Side-chain replacements in a minibinder against the PHLDA2 PH domain

The starting design is an 89-residue minibinder that lays two helices against the PH domain of human Pleckstrin homology-like domain family A member 2 (PHLDA2). Nothing here has been measured: the structures and all effects on binding are a model's predictions.

Target sequence: VLREGELEKRSDSLFQLWKKKRGVLTSDRLSLFPASPRARPKELRFHSILKVDCVERTGKYVYFTIVTTDHKEIDFRCAGESCWNAAIALALI

Starting design: SLRRRRLHDALQDALMQAVDIFFDYRRERRRTGSVSAAEIEEVRQLIRRLGASIAAAFRGRISPEDEAALREFRRIRRRAERARRRRAQ

This is the structural model for those sequences.
Amino acid sequence: VLREGELEKRSDSLFQLWKKKRGVLTSDRLSLFPASPRARPKELRFHSILKVDCVERTGKYVYFTIVTTDHKEIDFRCAGESCWNAAIALALI
Amino acid sequence: SLRRRRLHDALQDALMQAVDIFFDYRRERRRTGSVSAAEIEEVRQLIRRLGASIAAAFRGRISPEDEAALREFRRIRRRAERARRRRAQ
Repeated sequence: VLREGELEKRSDSLFQLWKKKRGVLTSDRLSLFPASPRARPKELRFHSILKVDCVERTGKYVYFTIVTTDHKEIDFRCAGESCWNAAIALALI
Repeated sequence: SLRRRRLHDALQDALMQAVDIFFDYRRERRRTGSVSAAEIEEVRQLIRRLGASIAAAFRGRISPEDEAALREFRRIRRRAERARRRRAQ
């Protein structure tokens, strides 16, 4: 396990809400565990990731997008000190 | 605390741009071999330094290492910009 902690993923739902996830970063994937027991975990294998796009920063959050090989864009935000965007980028090598 | 906020902003902006340089370098190395492994490692270490400075700044600590990291980022950015222009010619 390279990194473990909290980040938020934008929901695909109509309201596009930010959902808290427990992230687990390993050498070959990012796993996202939801807070709700009814929601399913999501897995992003590194071979399916083209890049990490660093989009915007506000006072509290850093916003970044993971772009997949099938051109989907998955939006995230994290606390600035957590540096999830940099950790994911470095693990992709 | 306006000075501290400006430092936080600069470090965060630098981190975001360094990550972009990292992915551009990786792509160029695959495409042309024009970027060395050492250059990619240099950017990786810069990203780690910027992350550490951001974490320390959230704890209220400002040090000469923060300004050193920003100077190193500016040097690397200038080099990356020059390389990009050469590719476009």

On binder helix 1, Asp9 and Asp13 form salt bridges with target Arg57, Met16 lies along target residues 54 to 56, and Phe23 reaches both a target strand and the neighboring helix. On binder helix 2, Arg44 and Ile47 rest against that same target helix. Each mutant is compared with the parent, the best design so far. Residues belong to the binder unless marked as the target's.

What does Phe22Asp + Phe23Leu + Ala55Ile do?

Prediction: The modelled interface holds about level, and the parent stays. The binder shifts, Asp22 only grazes target Ile93, and Leu23 retains just target Lys51 from the ring's former partners. New contacts, including a hydrogen bond from Gln12 to target Asn85, may offset the losses.

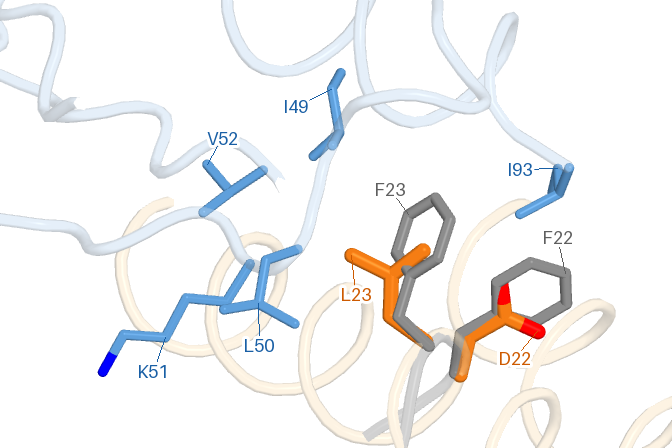
Phe23Leu and Phe22Asp with target Lys51 and Ile93, showing old side chains in gray, new ones in orange and target residues in blue. Only one of the repeated predictions is pictured each time, with dashes for its possible hydrogen bonds; the description keeps to bonds found in a majority of the models.

How does Asp13Tyr + Met16Tyr + Arg26Tyr fare?

Prediction: It is disfavored by the calculation, and its placement is uncertain. Tyrosines replace a salt bridge partner of target Arg57, a flexible chain on the strand and a hydrogen bond donor to the target Leu92 backbone. Any of these could matter.

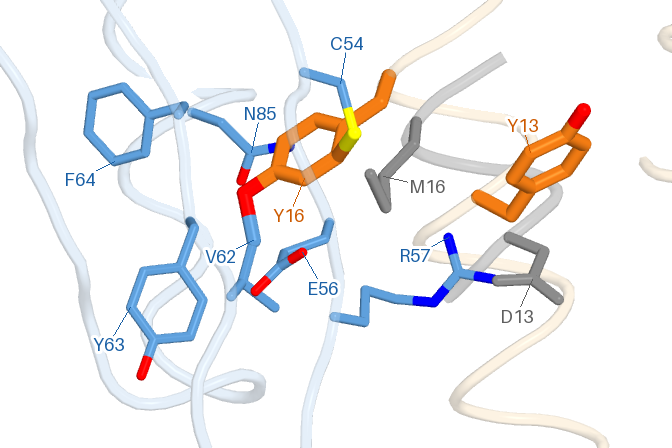
Met16Tyr and Asp13Tyr with target Cys54, Glu56 and Arg57.

What follows from Asp9Pro + Ile40Val?

Prediction: The modelled interface deteriorates sharply, leaving no reliable pose. In the parent, Asp9 pairs with target Arg57, while Ile40 has no lasting contact. Proline removes the charge and tends to disrupt helices, making it the likelier cause.

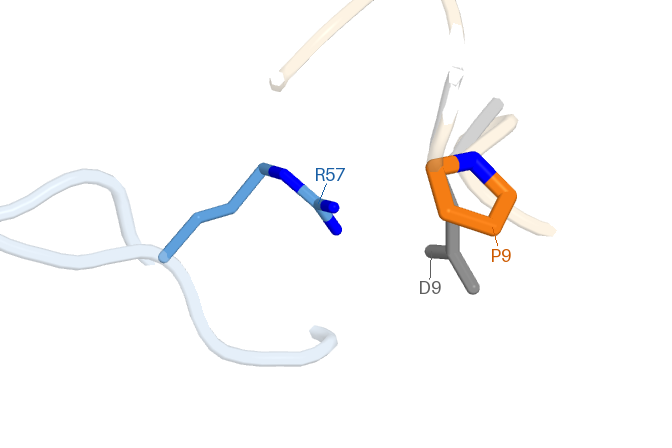
Asp9Pro with target Arg57, overlaid on the parent's pose.

What happens with Phe23Asp alone?

Prediction: It is strongly disfavored by the calculation, which cannot place the binder with confidence. Phe23 lies against target Lys51, Val52, Ala89 and Leu92. A short, charged side chain probably pays heavily for shedding water in this largely nonpolar patch.

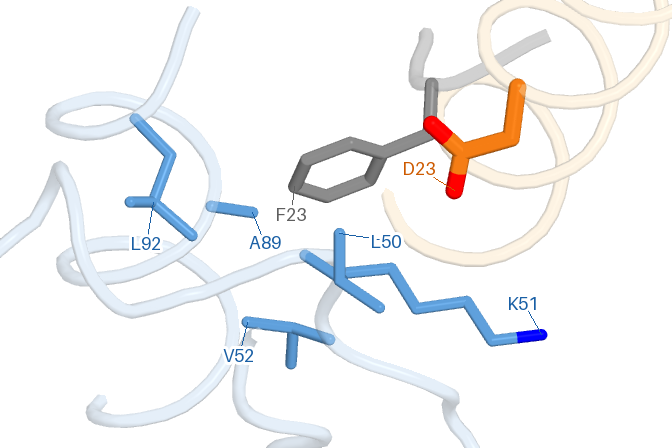
Phe23Asp with target Lys51, Val52, Ala89 and Leu92.

How does Phe22Trp + Phe23Tyr + Ile54Asp compare?

Prediction: The modelled interface deteriorates, and the pose becomes doubtful. Larger rings may fit poorly beside target Ile93 and Leu92, or aspartate may be unwelcome where Ile54 brushes target Gly80. This mutant cannot separate those effects.

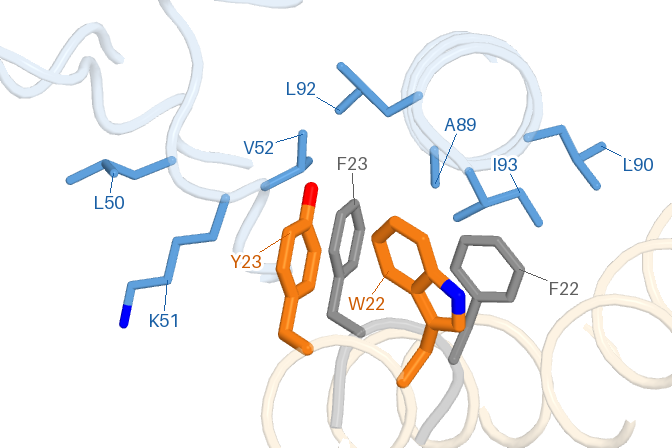
Phe23Tyr and Phe22Trp with target Val52, Leu92 and Ile93.

What is the effect of Met16Asp + Arg44Glu?

Prediction: The pair is heavily disfavored by the calculation, with no dependable docking. In the parent, Met16 covers target Cys54, Val55 and Glu56, and Arg44 leans on target Leu90 and Ile93. The acids plausibly sacrifice packing, and target Glu56 may repel Asp16.

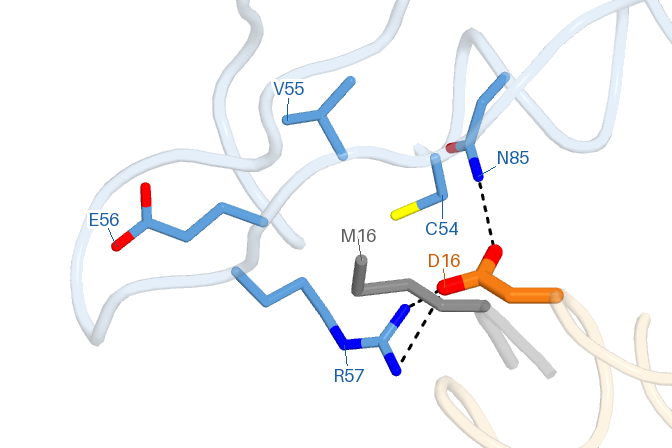
Met16Asp with target Cys54, Val55 and Glu56.

What about Arg44Phe by itself?

Prediction: The calculation is essentially indifferent, so the parent is kept. Phe44 still meets target Ile93 but loses target Leu90, which Leu15 picks up as the binder moves. A positive charge at position 44 therefore seems dispensable in this parent.

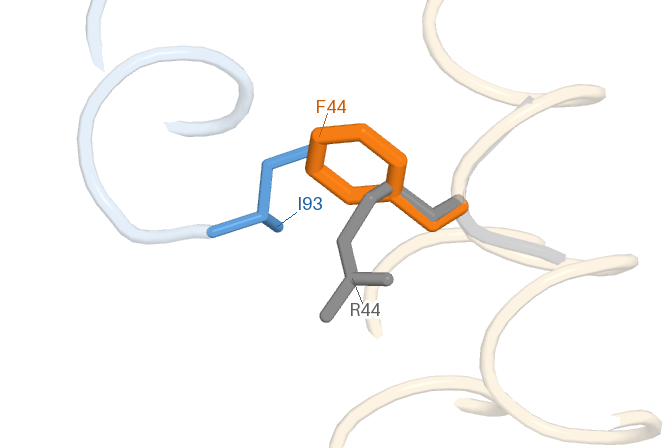
Arg44Phe with target Ile93, the parent overlaid on the new pose.

Where does Asp9Ser + Gln12Glu + Met16Asp rank?

Prediction: The modelled interface deteriorates greatly, and no trustworthy pose emerges. Asp9 and Gln12 both contact target Arg57 in the parent, and serine cannot keep the salt bridge. Met16Asp again removes a nonpolar chain from the strand, though its share of the damage is unknown.

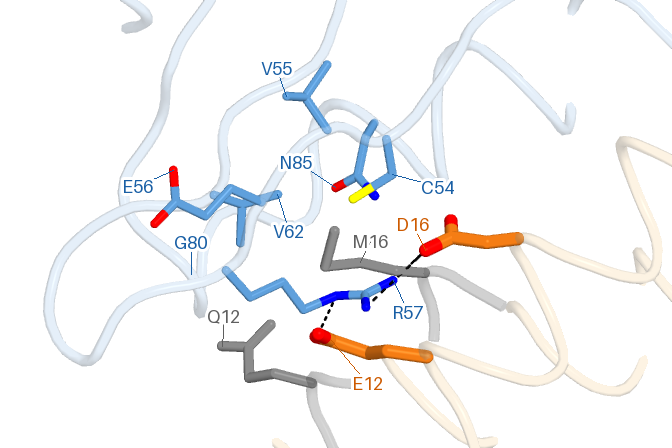
Met16Asp and Gln12Glu with target Cys54, Glu56 and Arg57.

What does Gln12Glu + Ile47Phe + Arg48Tyr bring?

Prediction: It is strongly disfavored by the calculation, and its contacts are unresolved. Ile47 fits against target Ala86 and Leu90, with Arg48 skimming the latter. Two rings might crowd that helix, but the new charge at position 12 could also contribute.

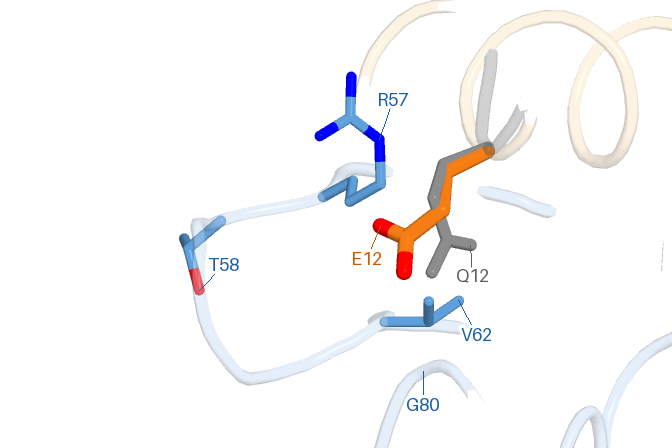
Gln12Glu with target Arg57, Val62 and Gly80, overlaid on the parent's pose.

How does Asp13Tyr + Met16Val + Ile54Thr turn out?

Prediction: The modelled interface deteriorates, without a well-defined placement. Tyr13 cannot form the salt bridge to target Arg57, and valine lacks methionine's reach along the strand. Valine and threonine are also modest helix formers, which may add to the cost.

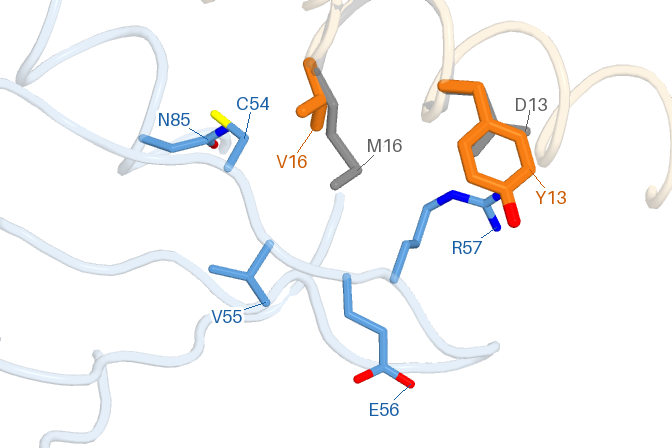
Met16Val and Asp13Tyr with target Cys54, Glu56 and Arg57, overlaid on the parent's pose.

What happens with Asp20Asn + Ile54Met?

Prediction: The modelled interface improves greatly, and this mutant becomes the parent. Asp20 sits near the like charge of target Asp53, whereas neutral Asn20 rests on target Cys54 and hydrogen-bonds to its backbone. Met54 reaches target Cys83, where Ile54 only brushes target Gly80. Relieved repulsion and added packing may both help.

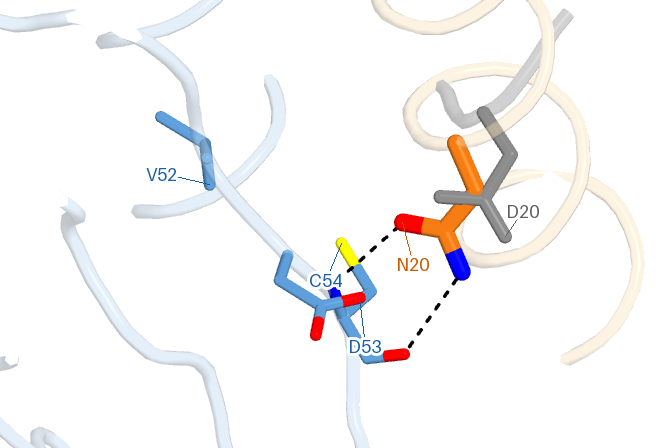
Asp20Asn with target Val52, Asp53 and Cys54.

What is the effect of Arg26His + Met54Ala?

Prediction: The modelled interface deteriorates sharply. Position 26 loses its light touch on target Leu92, and Ala54 falls short of target Cys83. The binder shifts, and Gln12 releases target Arg57 and Gly80. Shortening Met54 may be the larger loss, although neither replacement is tested alone.

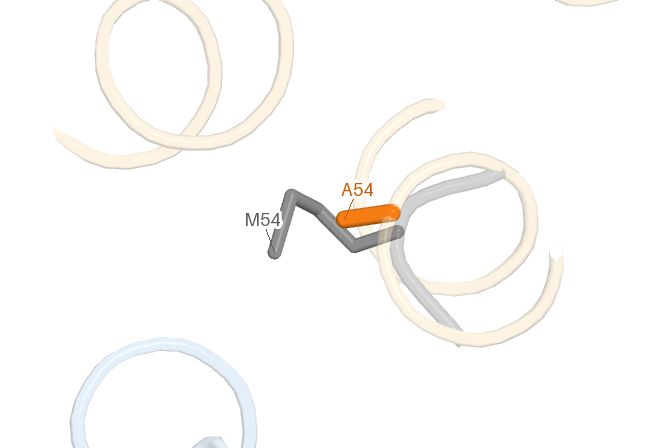
Met54Ala, with no target residue near enough to draw.

How does Asn20Tyr + Phe22Val + Arg44Lys fare?

Prediction: It is heavily disfavored by the calculation, and the docking is uncertain. Bulky tyrosine probably cannot copy the hydrogen bond from Asn20 to target Cys54. The other replacements alter side chains near target Ala89 and Ile93 and may contribute.

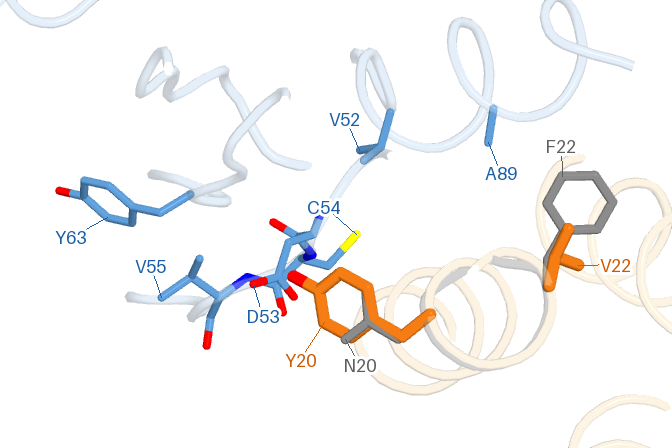
Asn20Tyr and Phe22Val with target Asp53, Cys54 and Ala89, overlaid on the parent's pose.

What follows from Asp9Tyr + Met16Tyr + Ile47Trp?

Prediction: The modelled interface deteriorates severely, with no convincing arrangement. The Asp9 salt bridge to target Arg57 is forfeited, and large rings may overfill the spaces where Met16 meets target Cys54 and Val62 and Ile47 meets target Leu90.

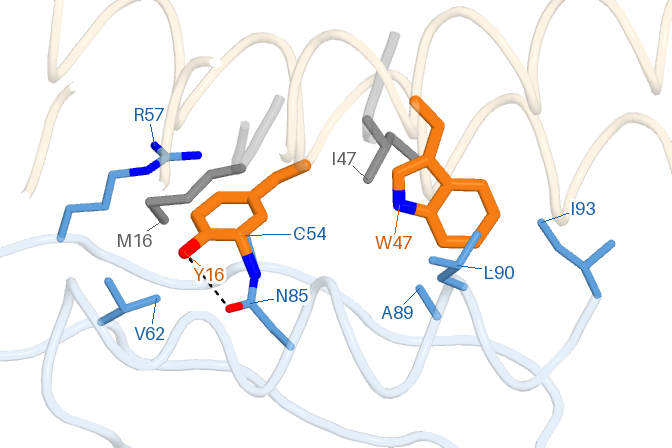
Met16Tyr and Ile47Trp with target Cys54, Val62 and Leu90.

Where does Gln12Glu + Asn20Val + Arg44Ala rank?

Prediction: It is strongly disfavored by the calculation. Glu12 hydrogen-bonds to target Asn85 but gives up target Arg57, Val62 and Gly80. Val20 loses the hydrogen bond to target Cys54, and Ala44 scarcely reaches target Ile93. The losses apparently outweigh the gains.

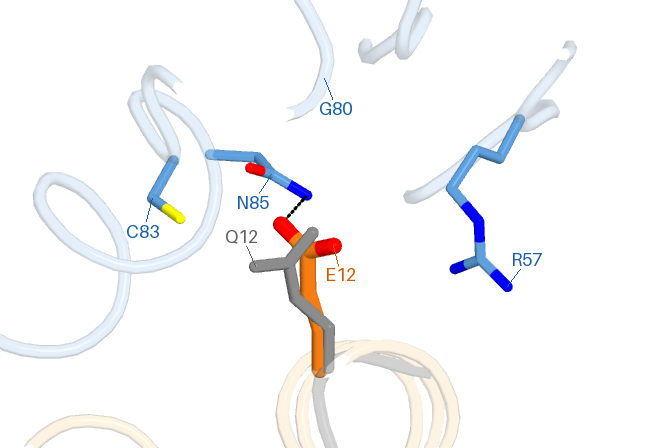
Gln12Glu with target Arg57, Gly80 and Asn85, the parent overlaid on the new pose.

What does Phe23Ile do alone?

Prediction: It is strongly favored by the calculation and becomes the parent. Ile23 keeps target Leu92 but leaves target Lys51, Val52 and Ala89, so its own contacts do not explain the gain. The binder resettles, bringing Gln12 to target Asn85, Leu15 to target Leu90 and Met16 to target Val52. A smaller nonpolar side chain may let the whole helix sit better.

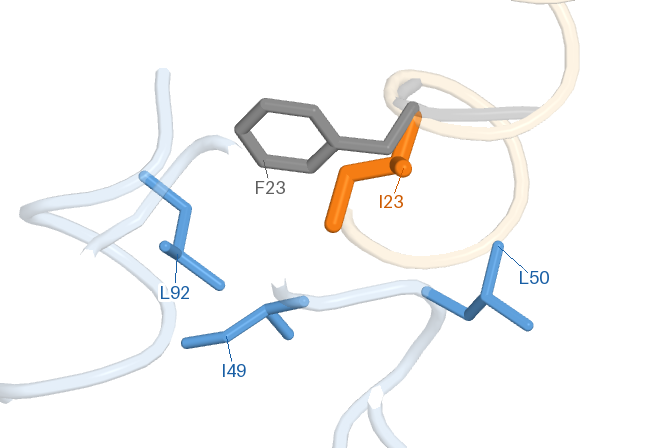
Phe23Ile with target Ile49, Leu50 and Leu92, the earlier binder overlaid on the new pose.

How does Ile23Leu + Ile47Ala + Arg48Leu compare?

Prediction: The modelled interface improves, and the replacements are kept. Leu23 stays against target Leu92. Ala47 largely withdraws from target Ile93, which Arg44 and Leu48 now meet, whereas Arg48 has no stable contact. This exchange may suit the nonpolar helix surface, but no single replacement can be credited.

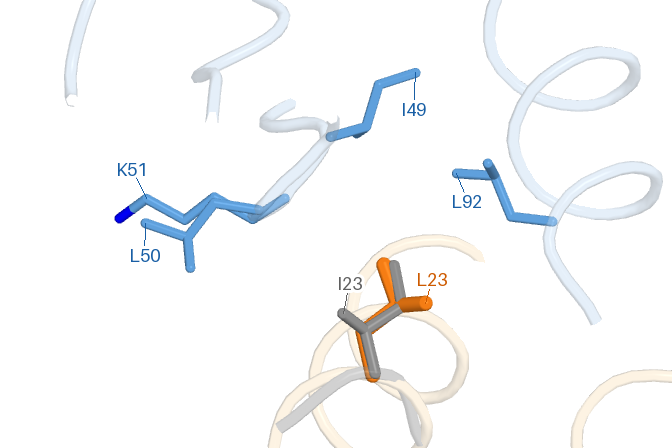
Ile23Leu with target Leu50, Lys51 and Leu92.

That mutant is the best overall and is strongly favored over the start by the calculation. It carries Asp20Asn + Phe23Leu + Ile47Ala + Arg48Leu + Ile54Met, and its interface is predicted with confidence.

Final design: SLRRRRLHDALQDALMQAVNIFLDYRRERRRTGSVSAAEIEEVRQLALRLGASMAAAFRGRISPEDEAALREFRRIRRRAERARRRRAQ

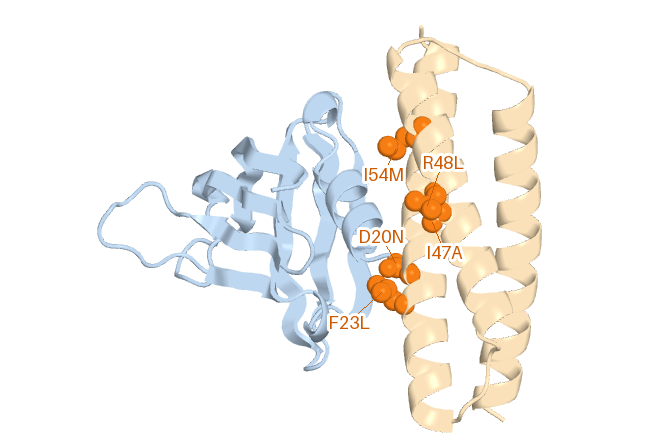
The final complex, with the target pale blue, the binder pale orange and side chains that differ from the start as orange spheres.

Along the target's strand, the predictions favor matched polar groups: Asp9 and Asp13 for target Arg57, Gln12 linking target Arg57 and Asn85, and a neutral amide at position 20, which ends up hydrogen-bonded to target Asp53 and the target Val52 backbone.

Against the target's helix, from Ala86 to Ile93, they favor mostly medium-sized nonpolar side chains: Leu15, Met16, Val19, isoleucine or leucine at 23, Met54, and Leu48 beside a small Ala47. They disfavor aspartate at 23. From combined replacements only, they also argue against losing the acids facing target Arg57, glutamate at 12, replacing Met16, tyrosine or valine at 20, large rings at 47 and shortening Met54.